Mutational analysis of a minibinder against a Solanum transcription cofactor

The target is a transcription cofactor from Solanum.

Target sequence: MEMNIDNNTPAPVHSTVQTENENGVDWQEELYQKIKSMKEMYLSDVNNLYEKIASEVQHSLPNDRIEKLKMLKMTLERIMLFLRLNKHDINLVQKEKLPSVEKHISFFLSGKNLHKPTSSPMQG

Starting minibinder sequence: NEELEALLEIMQSLKEEYKRLVLEVISNSKINKKDIEYYKKKLRKLYTLIIDVMAEYVKLFDRDQ

Computed backbone of the complex, before any changes:
Amino acid sequence: MEMNIDNNTPAPVHSTVQTENENGVDWQEELYQKIKSMKEMYLSDVNNLYEKIASEVQHSLPNDRIEKLKMLKMTLERIMLFLRLNKHDINLVQKEKLPSVEKHISFFLSGKNLHKPTSSPMQG
Amino acid sequence: NEELEALLEIMQSLKEEYKRLVLEVISNSKINKKDIEYYKKKLRKLYTLIIDVMAEYVKLFDRDQ
Repeated sequence: MEMNIDNNTPAPVHSTVQTENENGVDWQEELYQKIKSMKEMYLSDVNNLYEKIASEVQHSLPNDRIEKLKMLKMTLERIMLFLRLNKHDINLVQKEKLPSVEKHISFFLSGKNLHKPTSSPMQG
Repeated sequence: NEELEALLEIMQSLKEEYKRLVLEVISNSKINKKDIEYYKKKLRKLYTLIIDVMAEYVKLFDRDQ
């Protein structure tokens, strides 16, 4: 009698073995929790930057600036797809991408307050 | 990765200047329309430079992969 909610997993036997390691620590679950934490911390700001850049792509005439904007748009789209990964999509390729995604987010959001107006005390 | 470090310093400087200009606008209760246009123009130029630095970062990162 095994049990528990573990019998609730629909996974075939051959697909479940890859998620556990010798220490009993599920590295895939640990990575998923890290990605989920990054999503909670950063996805909103990443999406705001994306929408601003995507809007500029739509309203720009073709020129050398549009190429830069399109590249950034695609990069931000890939980052947002990464942040939205679910656990069963996470494999070694995704594990290797995590440091790169963190570096891009850190760079794009450094000093992330490209100042959105905040209420300041009125003086007059 | 000296190039990446240089881009980080440039990005930080640009974003600090952007923030400083926004704070100048917010803290000036007597700002007029001519001043608003001046600040909009400067902020747009800084935003454009920030976009350029982001693009360079991505290109440099992709080259090193």

All structures here are computational models, and every effect on binding is a prediction drawn from them rather than a measurement.

In trial 1, the K19->N + I26->E variant is predicted to outperform the starting design. Neither original residue, both in the binder's first helix, holds a steady contact with the target. N19 now lies against target H115 and hydrogen-bonds to the backbone of N113 and H115, while E26 bonds to the backbone of T118. Nearby, binder Q12, V22 and L23 engage target S110, P117 and H115, respectively. Polar side chains plausibly suit this target loop because its backbone groups are free to accept partners, although the two mutations cannot be credited separately. The variant becomes the parent, the design on which further mutations are made.

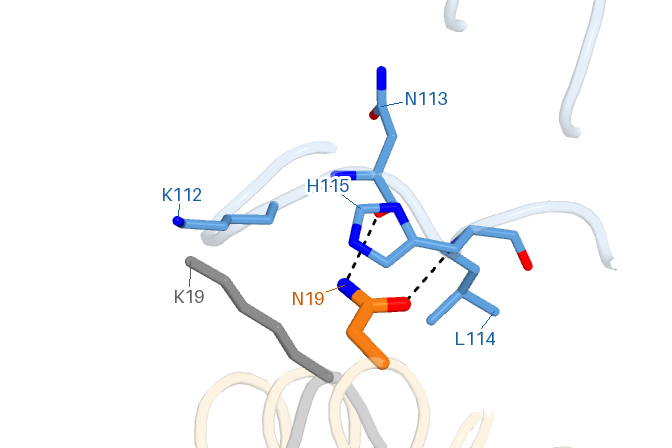
K19->N beside target K112, N113, L114 and H115, with the old side chain in gray, the new one in orange and target residues in blue. Each close-up shows one of several predicted models, with close polar atoms joined by dashes; the text goes by what most predictions agree on, which may be fewer bonds.

With Y57->W in trial 2, the modelled interaction is reinforced. In the binder's second helix, Y57 touches target H104 and F107 and hydrogen-bonds to the backbone of K103 and H104. Tryptophan gives up those bonds but rests against all three residues, suggesting that a broad aromatic face is worth more on this target helix. Binder A55 also gains contact with target L72, while binder K40 leaves P121. W57 is carried forward.

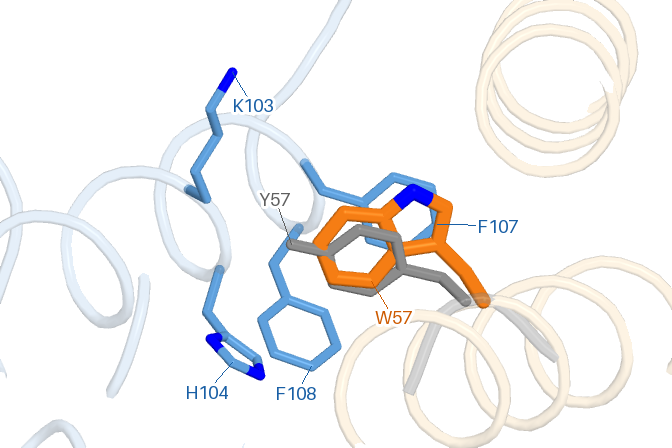
Y57->W with target K103, H104, F107 and F108.

Trial 3 concerns M11->Y + W57->G, which is predicted to hurt binding. In the first helix, Y11 keeps the methionine's contact with target F107, adds F108 and hydrogen-bonds to the F108 backbone. G57, however, merely grazes F107, and the binder also loses contacts with target I53 and S100. Removing the indole and placing a flexible glycine in a helix probably outweighs anything the tyrosine offers. The parent is retained.

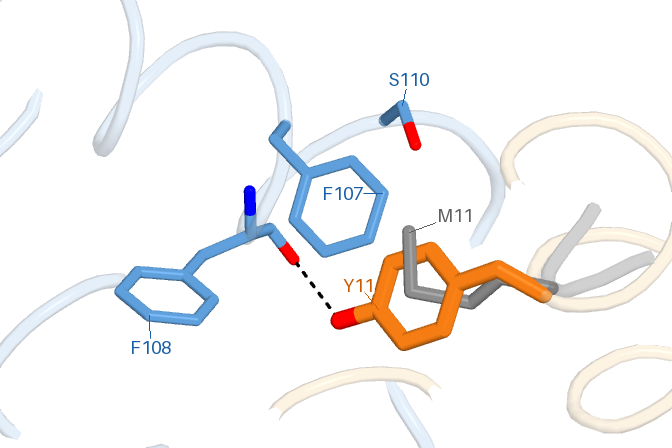
M11->Y with target F107, F108 and S110.

In the models of trial 4, the Y18->F variant binds less favorably than the parent. Y18, in the first helix, lies against target L114, whereas F18 meets I79 in a different binding pose. The hydroxyl may help favor the original arrangement, but the contacts do not show how. Tyrosine stays.

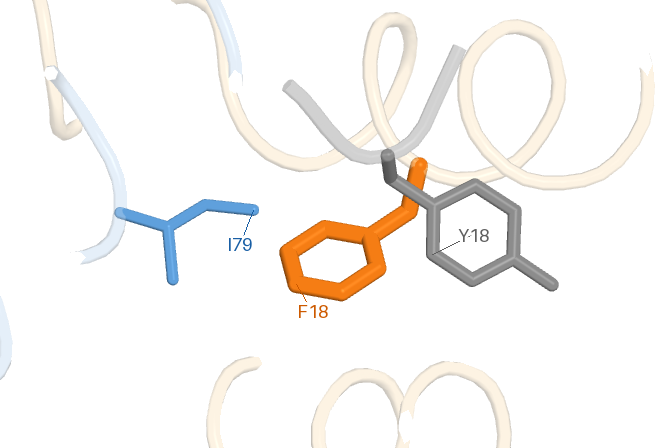
Y18->F near target I79, with the old binder superimposed on the new pose.

In trial 5, the I50->T + Q65->N variant is predicted to fall far short of the parent. I50, in the second helix, rests on target L114, but the binder now sits differently and T50 only brushes M38 and F82. At the binder's C-terminus, a marginal contact with target S100 disappears. Replacing a hydrophobic partner of L114 with a smaller, polar residue seems the likelier cause, although the pair leaves this unproven. Neither mutation is kept.

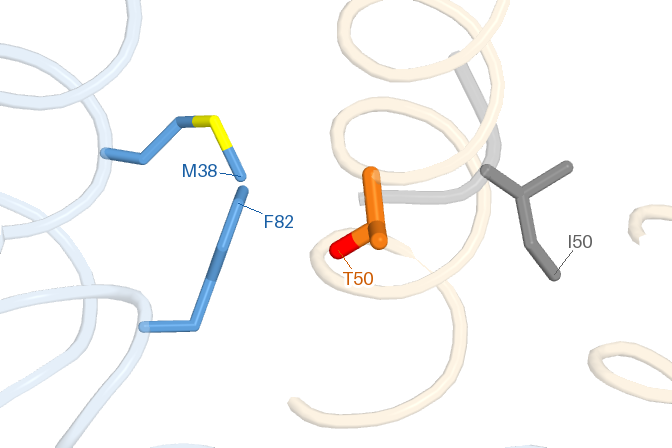
I50->T near target M38 and F82, with the old binder superimposed on the new pose.

With K15->Y in trial 6, the predicted interaction is essentially undisturbed. From the first helix, K15 hydrogen-bonds to the backbone of target F108 and S110, where a helix gives way to the loop. Tyrosine preserves the F108 bond and exchanges the other for contact with G111 and K112. A long, neutral hydrogen-bond donor can apparently stand in for the charged one. With no clear gain, K15 remains.

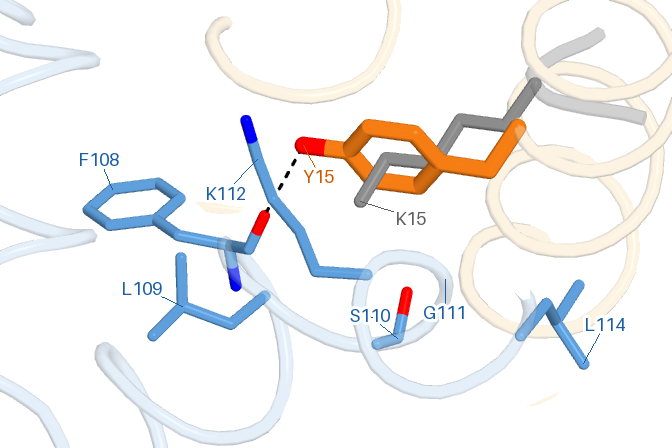
K15->Y with target F108, L109, S110, G111, K112 and L114.

Trial 7 turns to A55->V + W57->Y, which is expected to weaken binding. Valine touches the same target residues as alanine, K68 and L72, so its added bulk finds no new partner from the second helix. Y57 recovers a hydrogen bond to the K103 backbone but loses the tryptophan's packing against that residue. The result agrees with the preference for tryptophan in trial 2, though valine, a poorer helix former than alanine, may contribute. The parent stands.

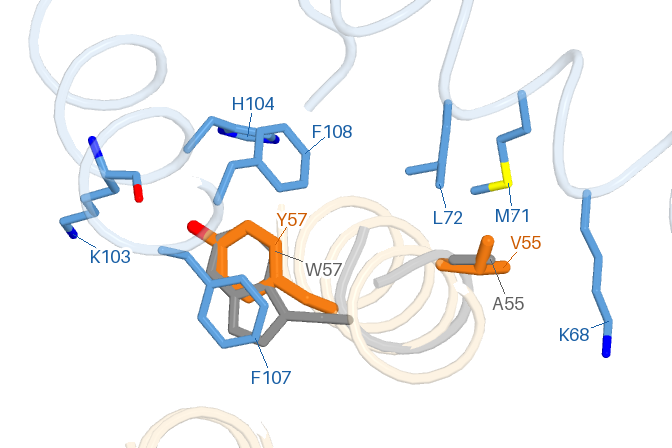
A55->V + W57->Y with target K68, M71, L72, K103, H104, F107 and F108.

As modelled in trial 8, the N19->I + I36->Y variant binds far less favorably than the parent. Isoleucine's side chain cannot reproduce the asparagine's hydrogen bonds to the backbone of target N113 and H115, and it hardly reaches N113. In the second helix, I36 has only a faint contact with target M122, and Y36 has no consistent one. The lost hold on the loop is the more evident explanation, though it is not isolated. Both mutations are discarded.

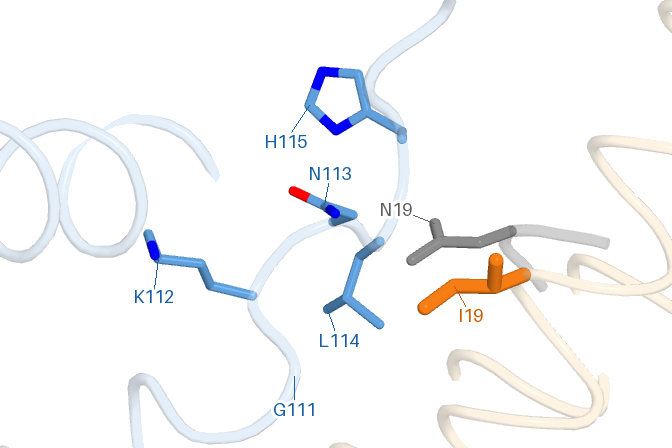
N19->I with target G111, K112, N113, L114 and H115.

In trial 9, the K15->H variant is predicted to underperform the parent by a wide margin. The pose changes, and histidine lies against target F108, G111 and K112, bonding to the backbone of the latter two. Absent is the F108 backbone bond that lysine and tyrosine share. Histidine may be too short to make it from the original pose, and its new bonds evidently do not compensate. Lysine is retained.

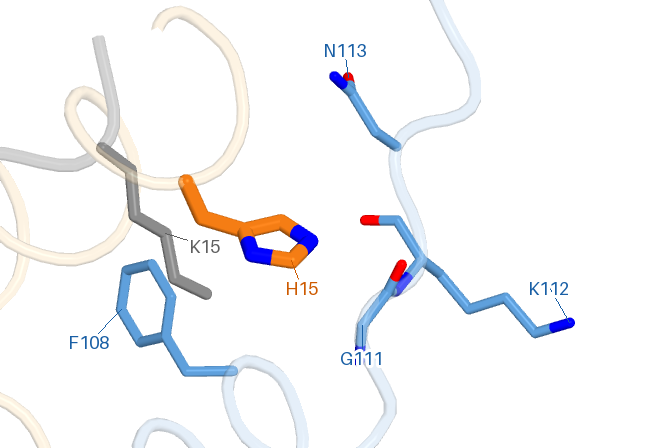
K15->H with target F108, G111, K112 and N113, the old binder superimposed on the new pose.

With L8->I + K15->D in trial 10, the modelled interaction is severely undermined. The binder again adopts another pose, in which residue 8 of the first helix contacts target V101 instead of F107. D15 touches F108 but forms neither of the lysine's backbone bonds. A short carboxylate is a poor partner for the carbonyls exposed at a helix end, which fits the other substitutions at position 15, although I8 may share responsibility. The parent is unchanged.

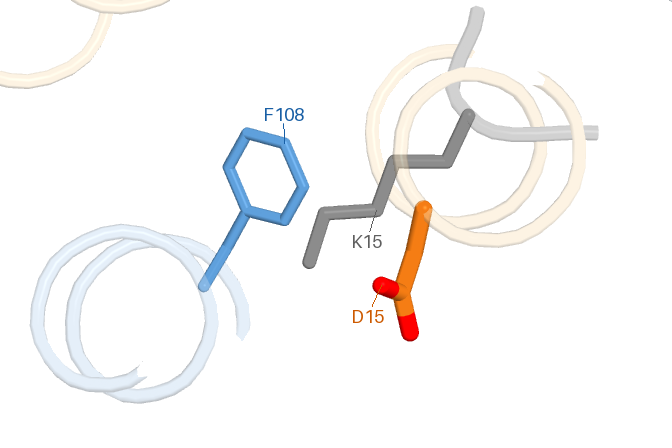
K15->D near target F108, with the old binder superimposed on the new pose.

Trial 11 examines N19->W, which makes little difference to predicted binding. Tryptophan loses the hydrogen bond to target H115 but keeps one to the N113 backbone and spreads along the loop from K112 to H115. Wider packing may offset the missing bond. Taken with the isoleucine variant, this suggests that hydrogen bonding matters more than size at position 19. Asparagine stays.

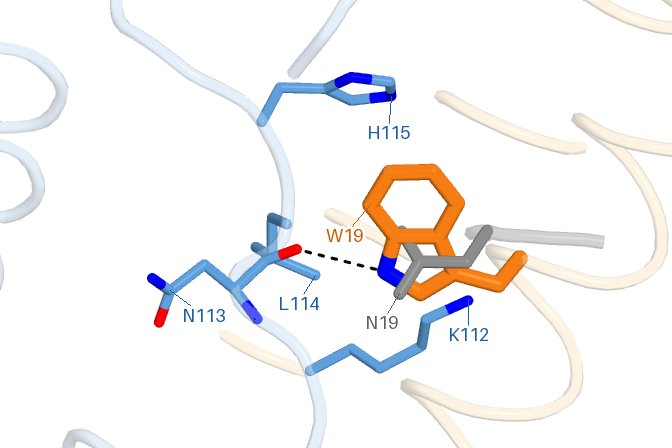
N19->W with target K112, N113, L114 and H115.

In the models of trial 12, the I50->A variant binds far less favorably than the parent. No reliable pose emerges, so its contacts cannot be interpreted. Alanine removes most of the side chain that meets target L114, and this single mutation supports the suspicion from trial 5 that position 50 needs hydrophobic bulk, whether to hold L114 or to support the binder's own fold. I50 is kept.

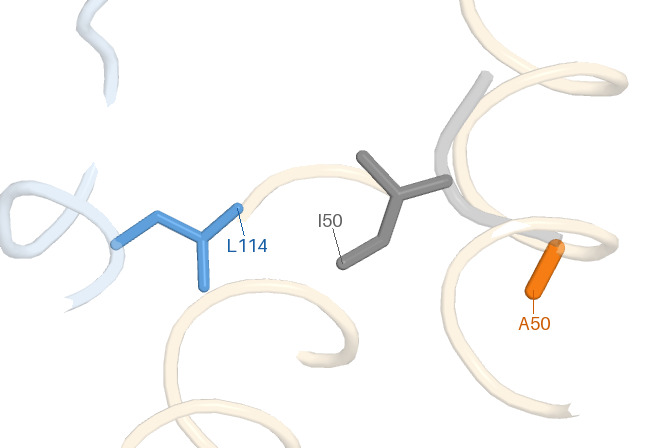
I50->A near target L114, with the variant superimposed on the earlier design's pose.

In trial 13, the V58->M variant is predicted to underperform the parent. V58, in the second helix, fits against target M71 and F108. Methionine keeps both and extends to L72, T75 and H104, while binder A55 loses L72. The additional contacts do not explain the decline, but a longer, more flexible side chain may crowd a site that valine already fills. Valine remains.

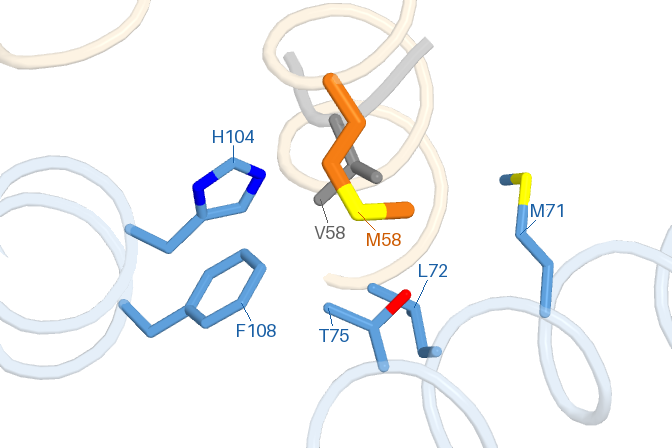
V58->M with target M71, L72, T75, H104 and F108.

With K40->R in trial 14, the computed interaction is largely unaffected. K40, in the second helix, only skims target M122, whereas arginine settles against it, as does neighboring binder Y39. The charge is conserved, and closer contact with this probably flexible end of the target chain seems to be worth little. The mutation is not adopted.

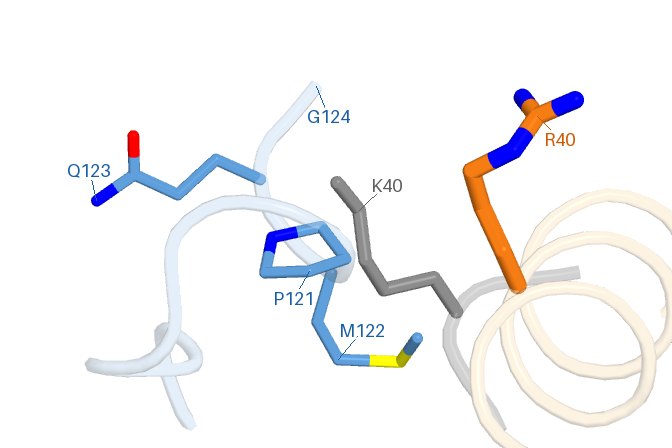
K40->R with target P121, M122, Q123 and G124.

Trial 15 considers L8->G + E26->K, which leaves predicted binding about the same. Glycine gives up most of the leucine's contact with target F107. E26, which in the current parent only grazes T118 and S119, becomes a lysine lying against H115, and binder K15 engages S110 more closely. Either both positions are tolerant or a loss and a gain cancel. The parent is retained.

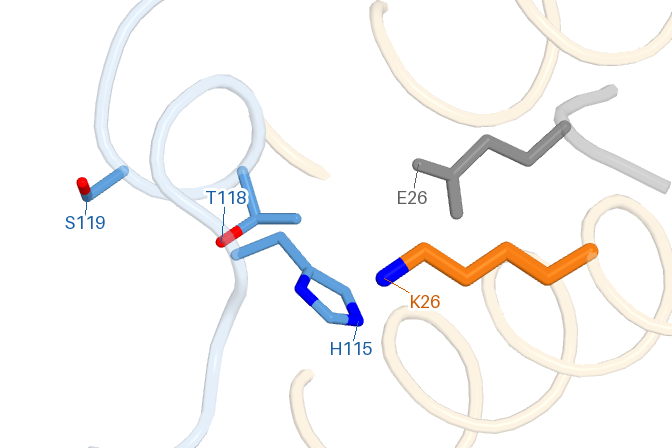
E26->K with target H115, T118 and S119.

As modelled in trial 16, the E26->N + W57->M variant binds much less favorably than the parent. N26 improves on the glutamate's slight contact, hydrogen-bonding to both the backbone and side chain of target T118. M57 keeps F107 but loses K103 and H104, and binder A55 parts from L72. As with glycine and tyrosine, replacing W57 accompanies a decline, which points to the lost indole without excluding an effect of N26. Neither mutation is kept.

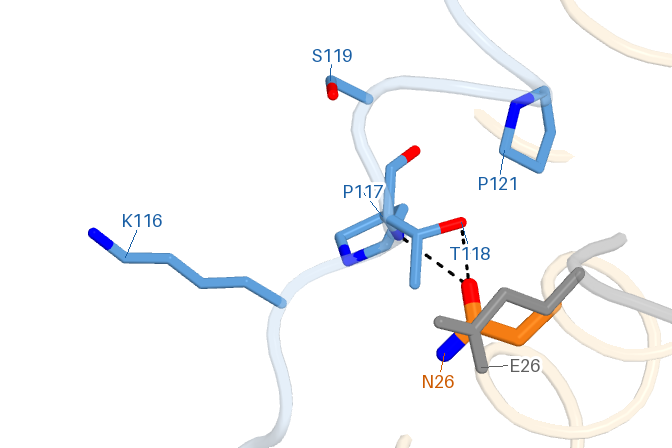
E26->N with target K116, P117, T118, S119 and P121.

In trial 17, the M11->Y + Y47->F variant is predicted to outperform the parent. As in trial 3, Y11 extends the methionine's F107 contact to target F108 and its backbone, and binder K15 gains a bond to the K112 backbone, but W57 is now present. In the second helix, F47 keeps the tyrosine's contacts with target E56 and L114 and adds K52, so the hydroxyl appears dispensable. These changes seem to outweigh lost contacts with target L49, I53 and, from binder A55, L72. The credit cannot be divided, and both mutations are carried forward.

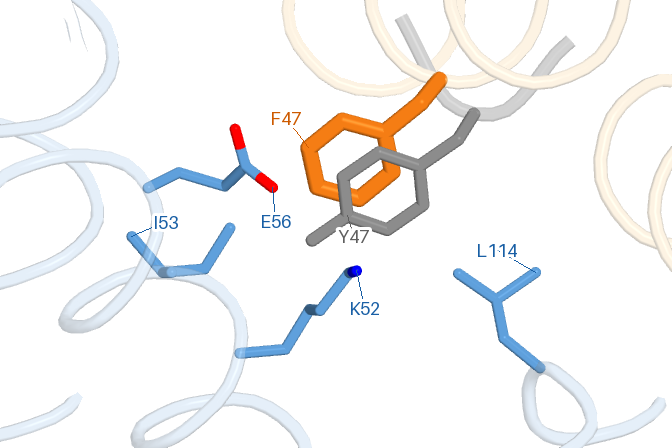
Y47->F with target K52, I53, E56 and L114.

The best design overall therefore carries M11->Y + K19->N + I26->E + Y47->F + Y57->W. Its interface is modelled with confidence, and its predicted binding is far better than that of the starting design.

Final minibinder sequence: NEELEALLEIYQSLKEEYNRLVLEVESNSKINKKDIEYYKKKLRKLFTLIIDVMAEWVKLFDRDQ

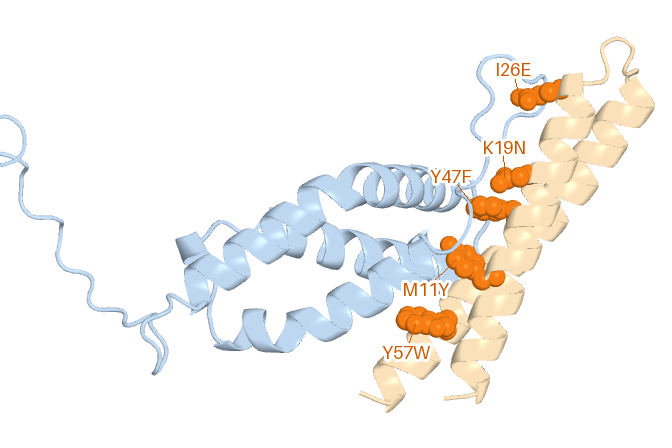
The whole final complex, with the target in pale blue, the binder in pale orange and side chains that differ from the start as orange spheres.

The predictions favor a binder that covers the target's helical surface with hydrophobic side chains while hydrogen-bonding to the adjoining loop. Against target K103, H104 and F107, they prefer tryptophan at binder position 57. Target F107 and F108 are further enclosed by Y11 and M54, with a compact valine at 58 between M71 and F108. Target L114 is met by Y18, F47 and I50, of which the tyrosine at 18 and the hydrophobic bulk at 50 appear particularly worth preserving. Salt bridges from binder R44 to target E56 and from D52 to K68 complete the site, although neither is tested by mutation.

For the target backbone from F108 to H115, the models favor hydrogen-bond donors: a long one at position 15, lysine or tyrosine, that reaches F108, and asparagine or tryptophan at 19 to reach N113. Positions 8, 26 and 40 appear more forgiving. The changes to avoid, some seen only in pairs, are smaller residues at 50 or 57, histidine or aspartate at 15, isoleucine at 19, phenylalanine at 18 and methionine at 58. Additional contacts alone do not ensure better predicted binding to this target.